Swapping side chains on a minibinder for a Chloroflexota dUTPase

The target is deoxyuridine 5'-triphosphate nucleotidohydrolase from a Chloroflexota bacterium.

Target sequence: MSLLDRDSISELILSDSPLITNLIDLEEQLQPNGIDLTLMEVRELTSSGYIGKDSQQRLLSDSKIIAFDEHGWVRLCQGSYLIIFNEICNLPLDLMALAKPRSSLLRSGVTINTAIWDAGYKGRSQSLLTIFNPNGFEIQQNARLIQLIFARLEKLASMGYQGRFLNENI

Starting binder: GDDDEYNAYGMTFAEFEELYEEFADLLFQADDDDEGYEYTPAEKAILAAQLDSQFQQILATFDENQ

Computed backbone of the complex, before any changes:
Amino acid sequence: MSLLDRDSISELILSDSPLITNLIDLEEQLQPNGIDLTLMEVRELTSSGYIGKDSQQRLLSDSKIIAFDEHGWVRLCQGSYLIIFNEICNLPLDLMALAKPRSSLLRSGVTINTAIWDAGYKGRSQSLLTIFNPNGFEIQQNARLIQLIFARLEKLASMGYQGRFLNENI
Amino acid sequence: GDDDEYNAYGMTFAEFEELYEEFADLLFQADDDDEGYEYTPAEKAILAAQLDSQFQQILATFDENQ
């Protein structure tokens, strides 16, 4: 097991089966042990949802796009939002990923919560953005928000959980 | 040893521990824009919760070896 370095990530991105596509700027996004994902879209939650014990008794909250202004900025009040990243991930069966938020977010009382990226995941990822800061927060389209860190698996993963998220937001 | 069986994620428990330590080291470092910044206790608590959340899913797959 080893975390991928910059050169390994770069080689996979530039291969015939790119690890990540739809990047804004590979050189800026590529880091010593990861790659940054960038903001494509912010959505506000506009309705309640529910979940029951029966798998058919569920309803996701509605959401609505929050438009960026003419300079690509959005001003968000305290609360929770859905965000969608520009990048499309294509993890092979021997890689998984974890994410860390940029420190600037935490220093402003903002967090992004992610699950892991399972081996074999393909999709444009989505996360929950939470603004604890009562004064709000301003974000620009294409801003780098999280960094993906990749781990090489010694054995190909069993794929029991990945089917539900395949090709999300593509 | 025989206790180094692979879980559903393709890792042994020793590899899980190594991944946890390596990722935690990166997670608690500020990024390149804030090089040298030390997180406050409140910021560390948020990061620790994210670390736990991500790794609990992996950890649960080792219970199948009872």

The structures here were modeled rather than measured, so read every effect on binding as a prediction.

The first mutant carried I46L, in the binder's second helix, where Ile46 touched target Leu106. Its predicted association with the target was favored over that of the starting binder, and it became the working design. Leu46 reached target Phe132 as well, and binder Gln50 gained hydrogen bonds to target Asn113 and Thr114. Leucine's branching, farther from the backbone, probably suited this nonpolar patch.

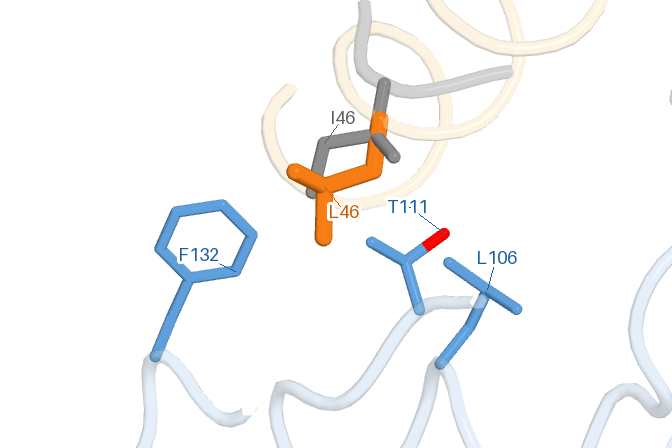
I46L beside target Leu106, Thr111 and Phe132, with the old side chain gray, the new one orange and target residues blue. Only one of the repeated predictions is pictured each time, with dashes for its possible hydrogen bonds; the text counts only contacts that most of the models share.

The next mutant combined A8G, E22W, A49Y and Q57I. Ala8 had a backbone hydrogen bond to target Ser158, while Glu22, Ala49 and Gln57 met target Leu3, Asn113 (faintly) and Ile116, respectively. This was a weaker predicted hit than the working design and was dropped. Tyr49 and Ile57 added contact, but Gly8 lost the hydrogen bond, as did binder Ser53 with target Thr114. No single swap could be blamed.

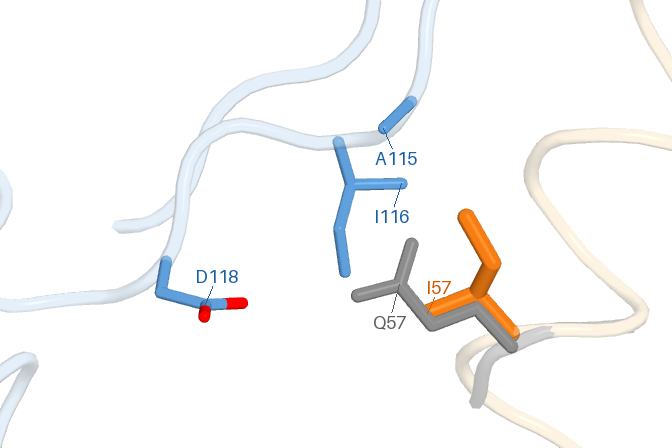
Q57I near target Ala115, Ile116 and Asp118.

E15R reversed a charge in the first helix, where Glu15 touched target Met1. The resulting binder was predicted to grip about as firmly as the working design, which was retained. Arg15 lay against target Glu154 without a salt bridge, and contact with Met1 dwindled, so gains and losses may have canceled.

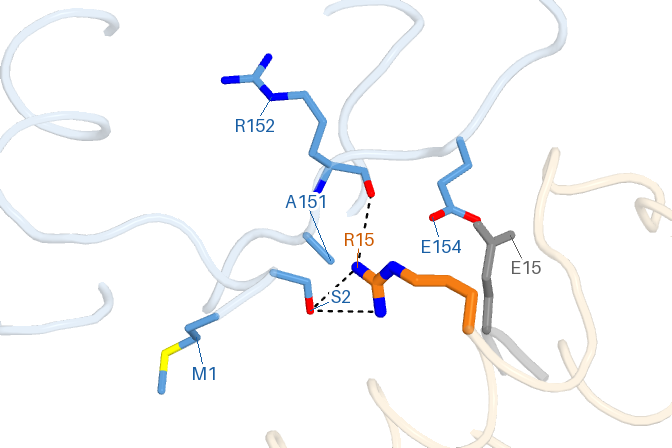
E15R near target Met1, Ala151 and Glu154.

Y6K, L46I, Q54R and Q57E came together. Tyr6 had touched target Lys155, Leu46 the Leu106 patch, and both glutamines target Ile116, with Gln54 also hydrogen-bonding to the target's Ala99 backbone. The set was a large downgrade to predicted binding and was discarded. Ile46 lost Phe132, Arg54 bonded to Thr114 instead of Ala99, and binder Gln50 lost three hydrogen-bond partners, suggesting a disrupted polar network.

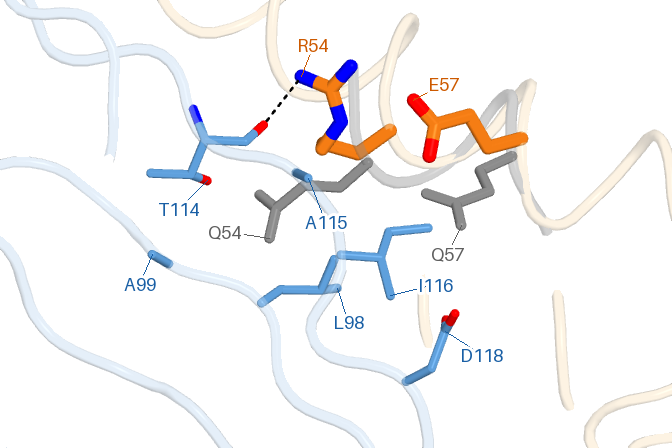
Q54R and Q57E near target Ala99, Thr114 and Ile116.

Another mutant changed the second helix with E43F, A49L, Q50E and S53D. Glu43 had touched target Leu106 and Ala49 grazed Asn113, while Gln50 and Ser53 both bonded to the target's Thr114 backbone. With these in place, predicted binding fell sharply, and they were dropped. The complex could not be modeled reliably. Glutamate and aspartate cannot normally donate hydrogen bonds to backbone carbonyls, which offers one possible reason.

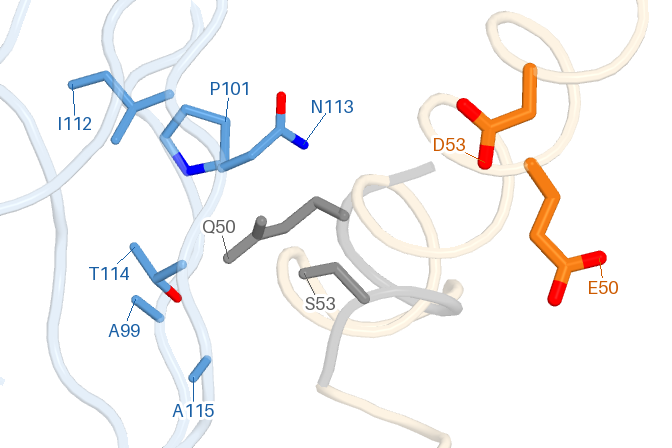
Q50E and S53D, laid onto the earlier design's pose, near target Ala99, Asn113 and Thr114.

L26I altered a first-helix residue that touched target Asn33 and Ile149 and bonded through its backbone to target Lys100. Predicted association was on par with the working design, so Leu26 stayed. Ile26 kept all these contacts, suggesting that either isomer fit.

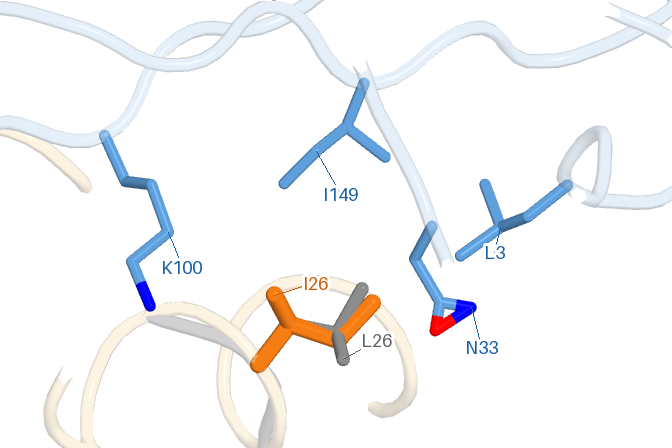
L26I among target Leu3, Asn33, Lys100 and Ile149.

L19K put a charge on the first helix, where Leu19 rested against target Met1, Met96 and Leu98. This binder was a far weaker predicted hit and was set aside. Lys19 bonded to the Met1 backbone but left the other two. A charged group was probably costly beside such a nonpolar surface.

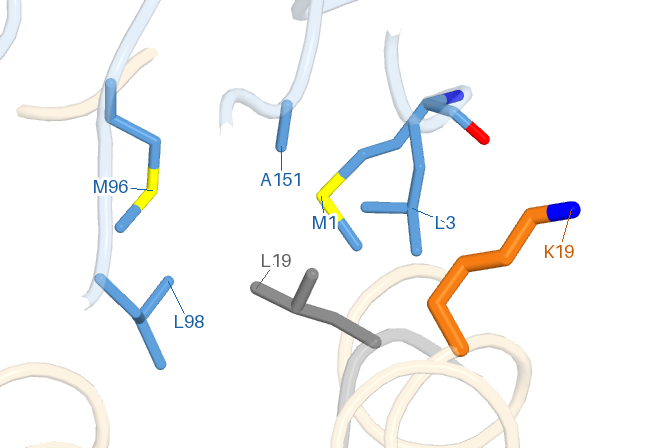
L19K near target Met1, Met96 and Leu98.

A30S, D32L, E43I and L47M were then tried together. In the binder's central loop, Ala30 grazed target Ser103 and Asp32 touched target Pro32, while Glu43 and Leu47 both met target Leu106. The mutant was predicted to grip much less firmly and was not kept. Ile43 and Met47 added contacts, but both loop positions disengaged, and binder Leu19 lost Met96 and Leu98. These effects could not be separated.

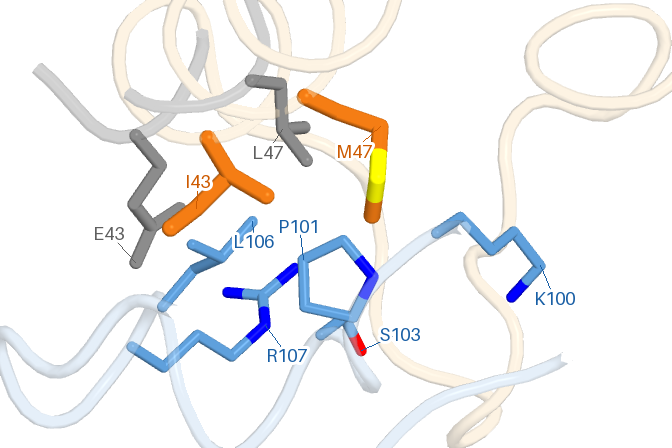
L47M and E43I near target Pro101, Ser103, Leu106 and Arg107.

The following mutant carried A8S, F23L, L47A and Q50L. Ala8 had bonded to target Ser158, Phe23 covered target Leu98, Ala99 and Ile149, Leu47 met target Pro101 and Leu106, and Gln50 bonded to target Ala99, Asn113 and Thr114. The combination was a severe downgrade to modeled binding and was abandoned. No dependable placement emerged, plausibly because two nonpolar side chains shrank while a hydrogen-bonding amide disappeared.

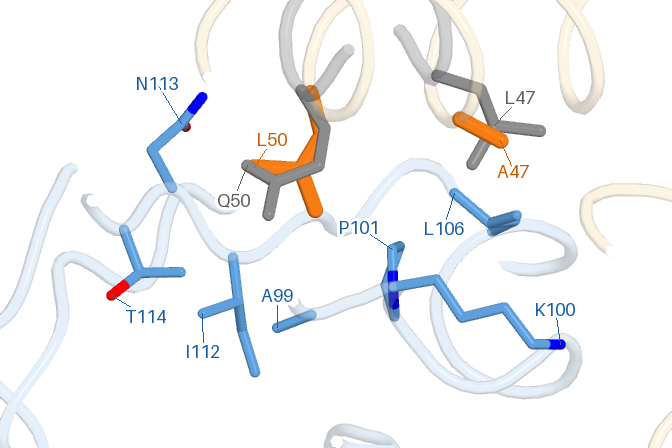
Q50L and L47A near target Ala99, Pro101, Leu106 and Asn113.

L27F enlarged a first-helix residue that touched only target Lys100. With it in place, predicted binding rose, and this mutant became the working design. Phe27 also reached target Leu98, Ala99 and Ile149, so the ring probably filled space that leucine had left open. Binder Tyr9 gained a hydrogen bond to target Asp118, although Leu19 lost Met96 and Leu98.

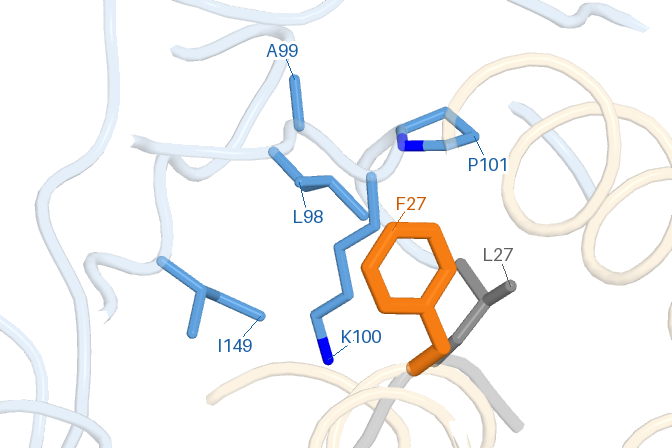
L27F beside target Leu98, Ala99, Lys100 and Ile149.

Q54R was next tested alone. Gln54 lay against target Leu98 and Ile116 and bonded to Thr114 and the Ala99 backbone. Predicted association was disfavored relative to the working design, so Gln54 stayed. Arg54 again bonded to the Thr114 backbone but not to Ala99, suggesting that glutamine's length and neutral amide suited this site better.

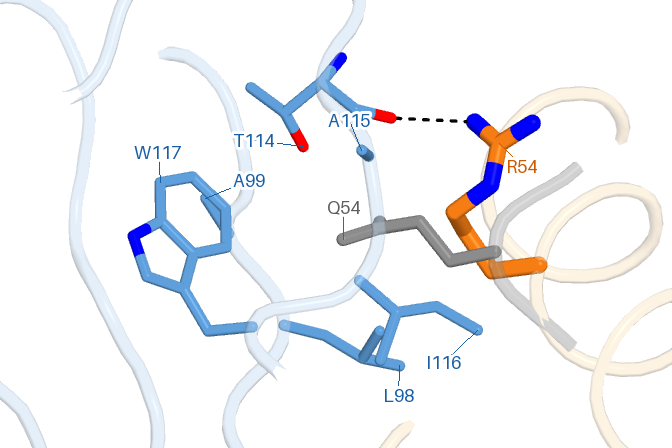
Q54R near target Leu98, Ala99, Thr114 and Ile116.

Y6F, M11D, D32Q and Y39N all changed binder loops. Tyr6 had touched target Lys155, Met11 target Met1, and Tyr39 target Ser103 and Leu106, while Asp32 now formed salt bridges with target Arg102 and Arg144. This was a far weaker predicted hit and was rejected. Its position on the target was uncertain, though losing salt bridges and nonpolar cover together could account for the result.

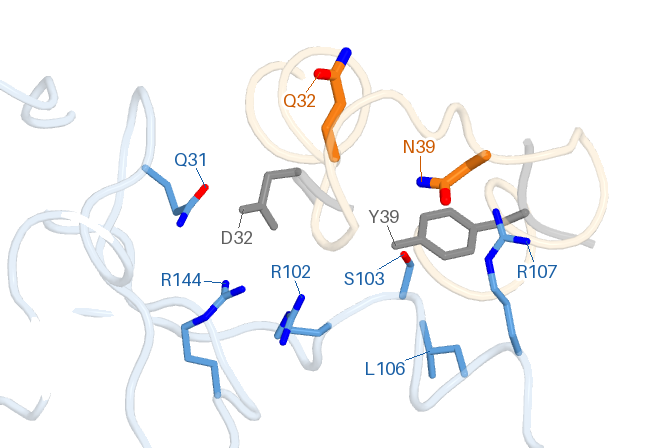
D32Q and Y39N near target Arg102, Ser103, Leu106 and Arg144.

A8L, D32E, L46R and Q54N formed the next set. Ala8 by now had no lasting contact, Asp32 paired with the two target arginines, Leu46 met target Leu106, Thr111 and Phe132, and Gln54 bonded to target Ala99 and Thr114. The mutant was expected to grip far less firmly and was dropped. No trustworthy complex was obtained. Arginine may have suited the nonpolar patch poorly, and asparagine may have been too short.

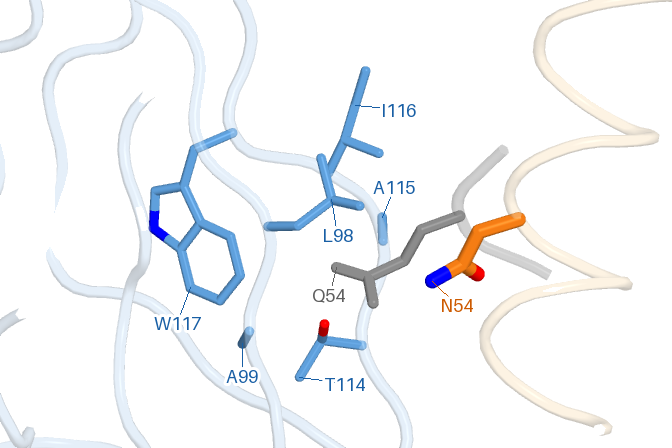
Q54N, laid onto the earlier design's pose, near target Ala99, Thr114 and Ile116.

A8G by itself removed a methyl group from that disengaged loop residue. The swap was neutral for predicted binding and was not carried forward. Gly8 only brushed target Ala157 and Ser158, so the position apparently contributed little in this design.

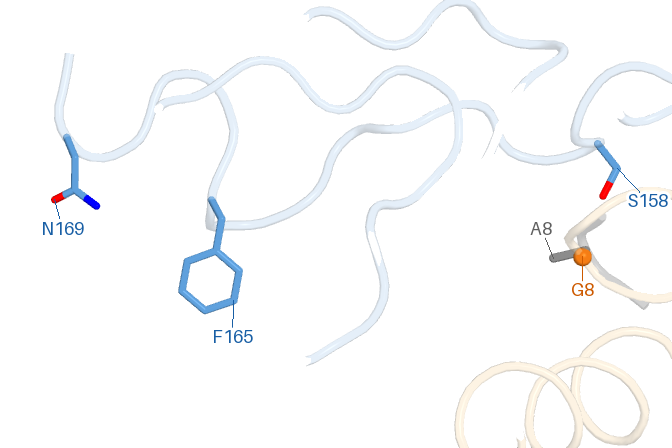
A8G near target Ser158, Phe165 and Asn169.

Another mutant combined Y6K, E21A, F55M and Q57E. Tyr6 had touched target Lys155, Glu21 had no steady partner, Phe55 met target Leu98, and Gln57 lay against target Ala115 and Ile116. With these in place, predicted binding rose, and all four entered the working design. Lys6 and Ala21 made no lasting contact, Met55 kept Leu98, and Glu57 added a salt bridge to target Arg164. That bridge may have helped, but no mutant isolated it. Y6K and Q57E had also appeared in a poorly performing set, whose trouble perhaps came from L46I and Q54R.

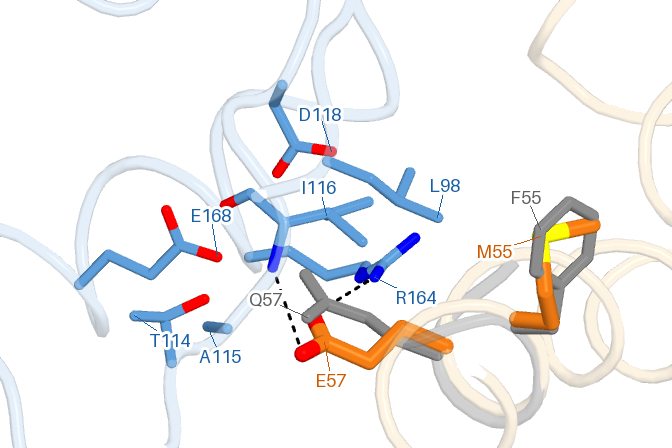
Q57E and F55M near target Leu98, Ile116 and Arg164.

E22D shortened a first-helix side chain touching target Leu3. Predicted association was on par with the working design, so Glu22 stayed. Asp22 kept the contact, suggesting that the extra length mattered little.

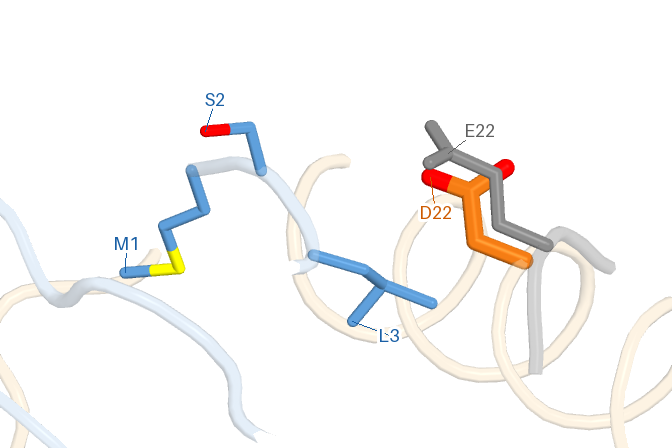
E22D beside target Met1, Ser2 and Leu3.

Y9F, L26R, F27Y and Q54H were tried together. Tyr9 had bonded to target Asp118, Leu26 and Phe27 both touched target Ile149, and Gln54 bonded to target Ala99. This binder was a far weaker predicted hit and was discarded. Phe9 lacked the hydroxyl for Asp118, Arg26 lost the backbone bond to target Lys100, and Tyr27 left Leu98 and Ile149. His54, like Arg54, missed Ala99. Any of these losses could have contributed.

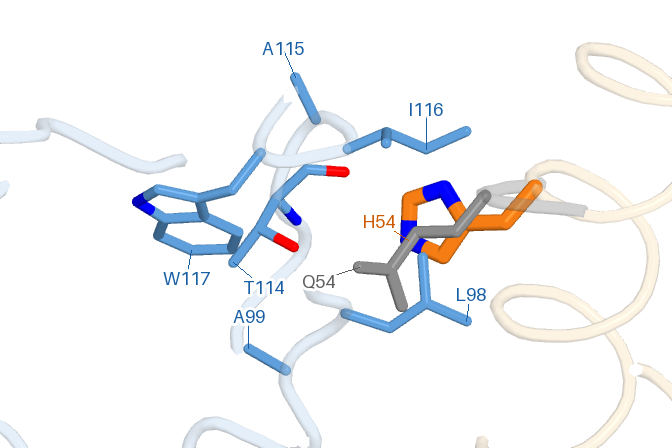
Q54H near target Leu98, Ala99, Thr114 and Ile116.

The best design carried Y6K, E21A, L27F, I46L, F55M and Q57E. It was predicted to bind far better than the starting binder, with a confidently modeled interface.

Final binder: GDDDEKNAYGMTFAEFEELYAEFADLFFQADDDDEGYEYTPAEKALLAAQLDSQMQEILATFDENQ

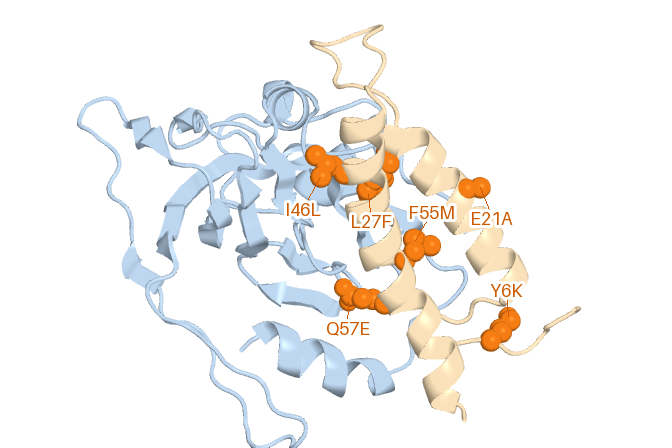
The final complex, with the target pale blue, the binder pale orange and side chains that differ from the start as orange spheres.

For this target, the predictions favor nonpolar side chains over two patches. Binder Phe23, Leu26 and Phe27 covered the area around target Leu3, Leu98 and Ile149, while binder Tyr39, Leu46 and Leu47 gathered around target Leu106. Phenylalanine at 27 and leucine at 46 had the clearest support, since each was tested alone.

The models also favor glutamines at binder positions 50 and 54 for hydrogen bonds to target Ala99 and Thr114, and tyrosine at 9 for target Asp118. Acidic residues at 31, 33, 34 and 57 paired with target Arg102, Arg107 and Arg164, though their individual value was untested. Single swaps at binder positions 8, 15, 22 and 26 changed little. The predictions argue against lysine at 19 and arginine at 54 and, less directly, against replacing Gln50 or shrinking the nonpolar anchors.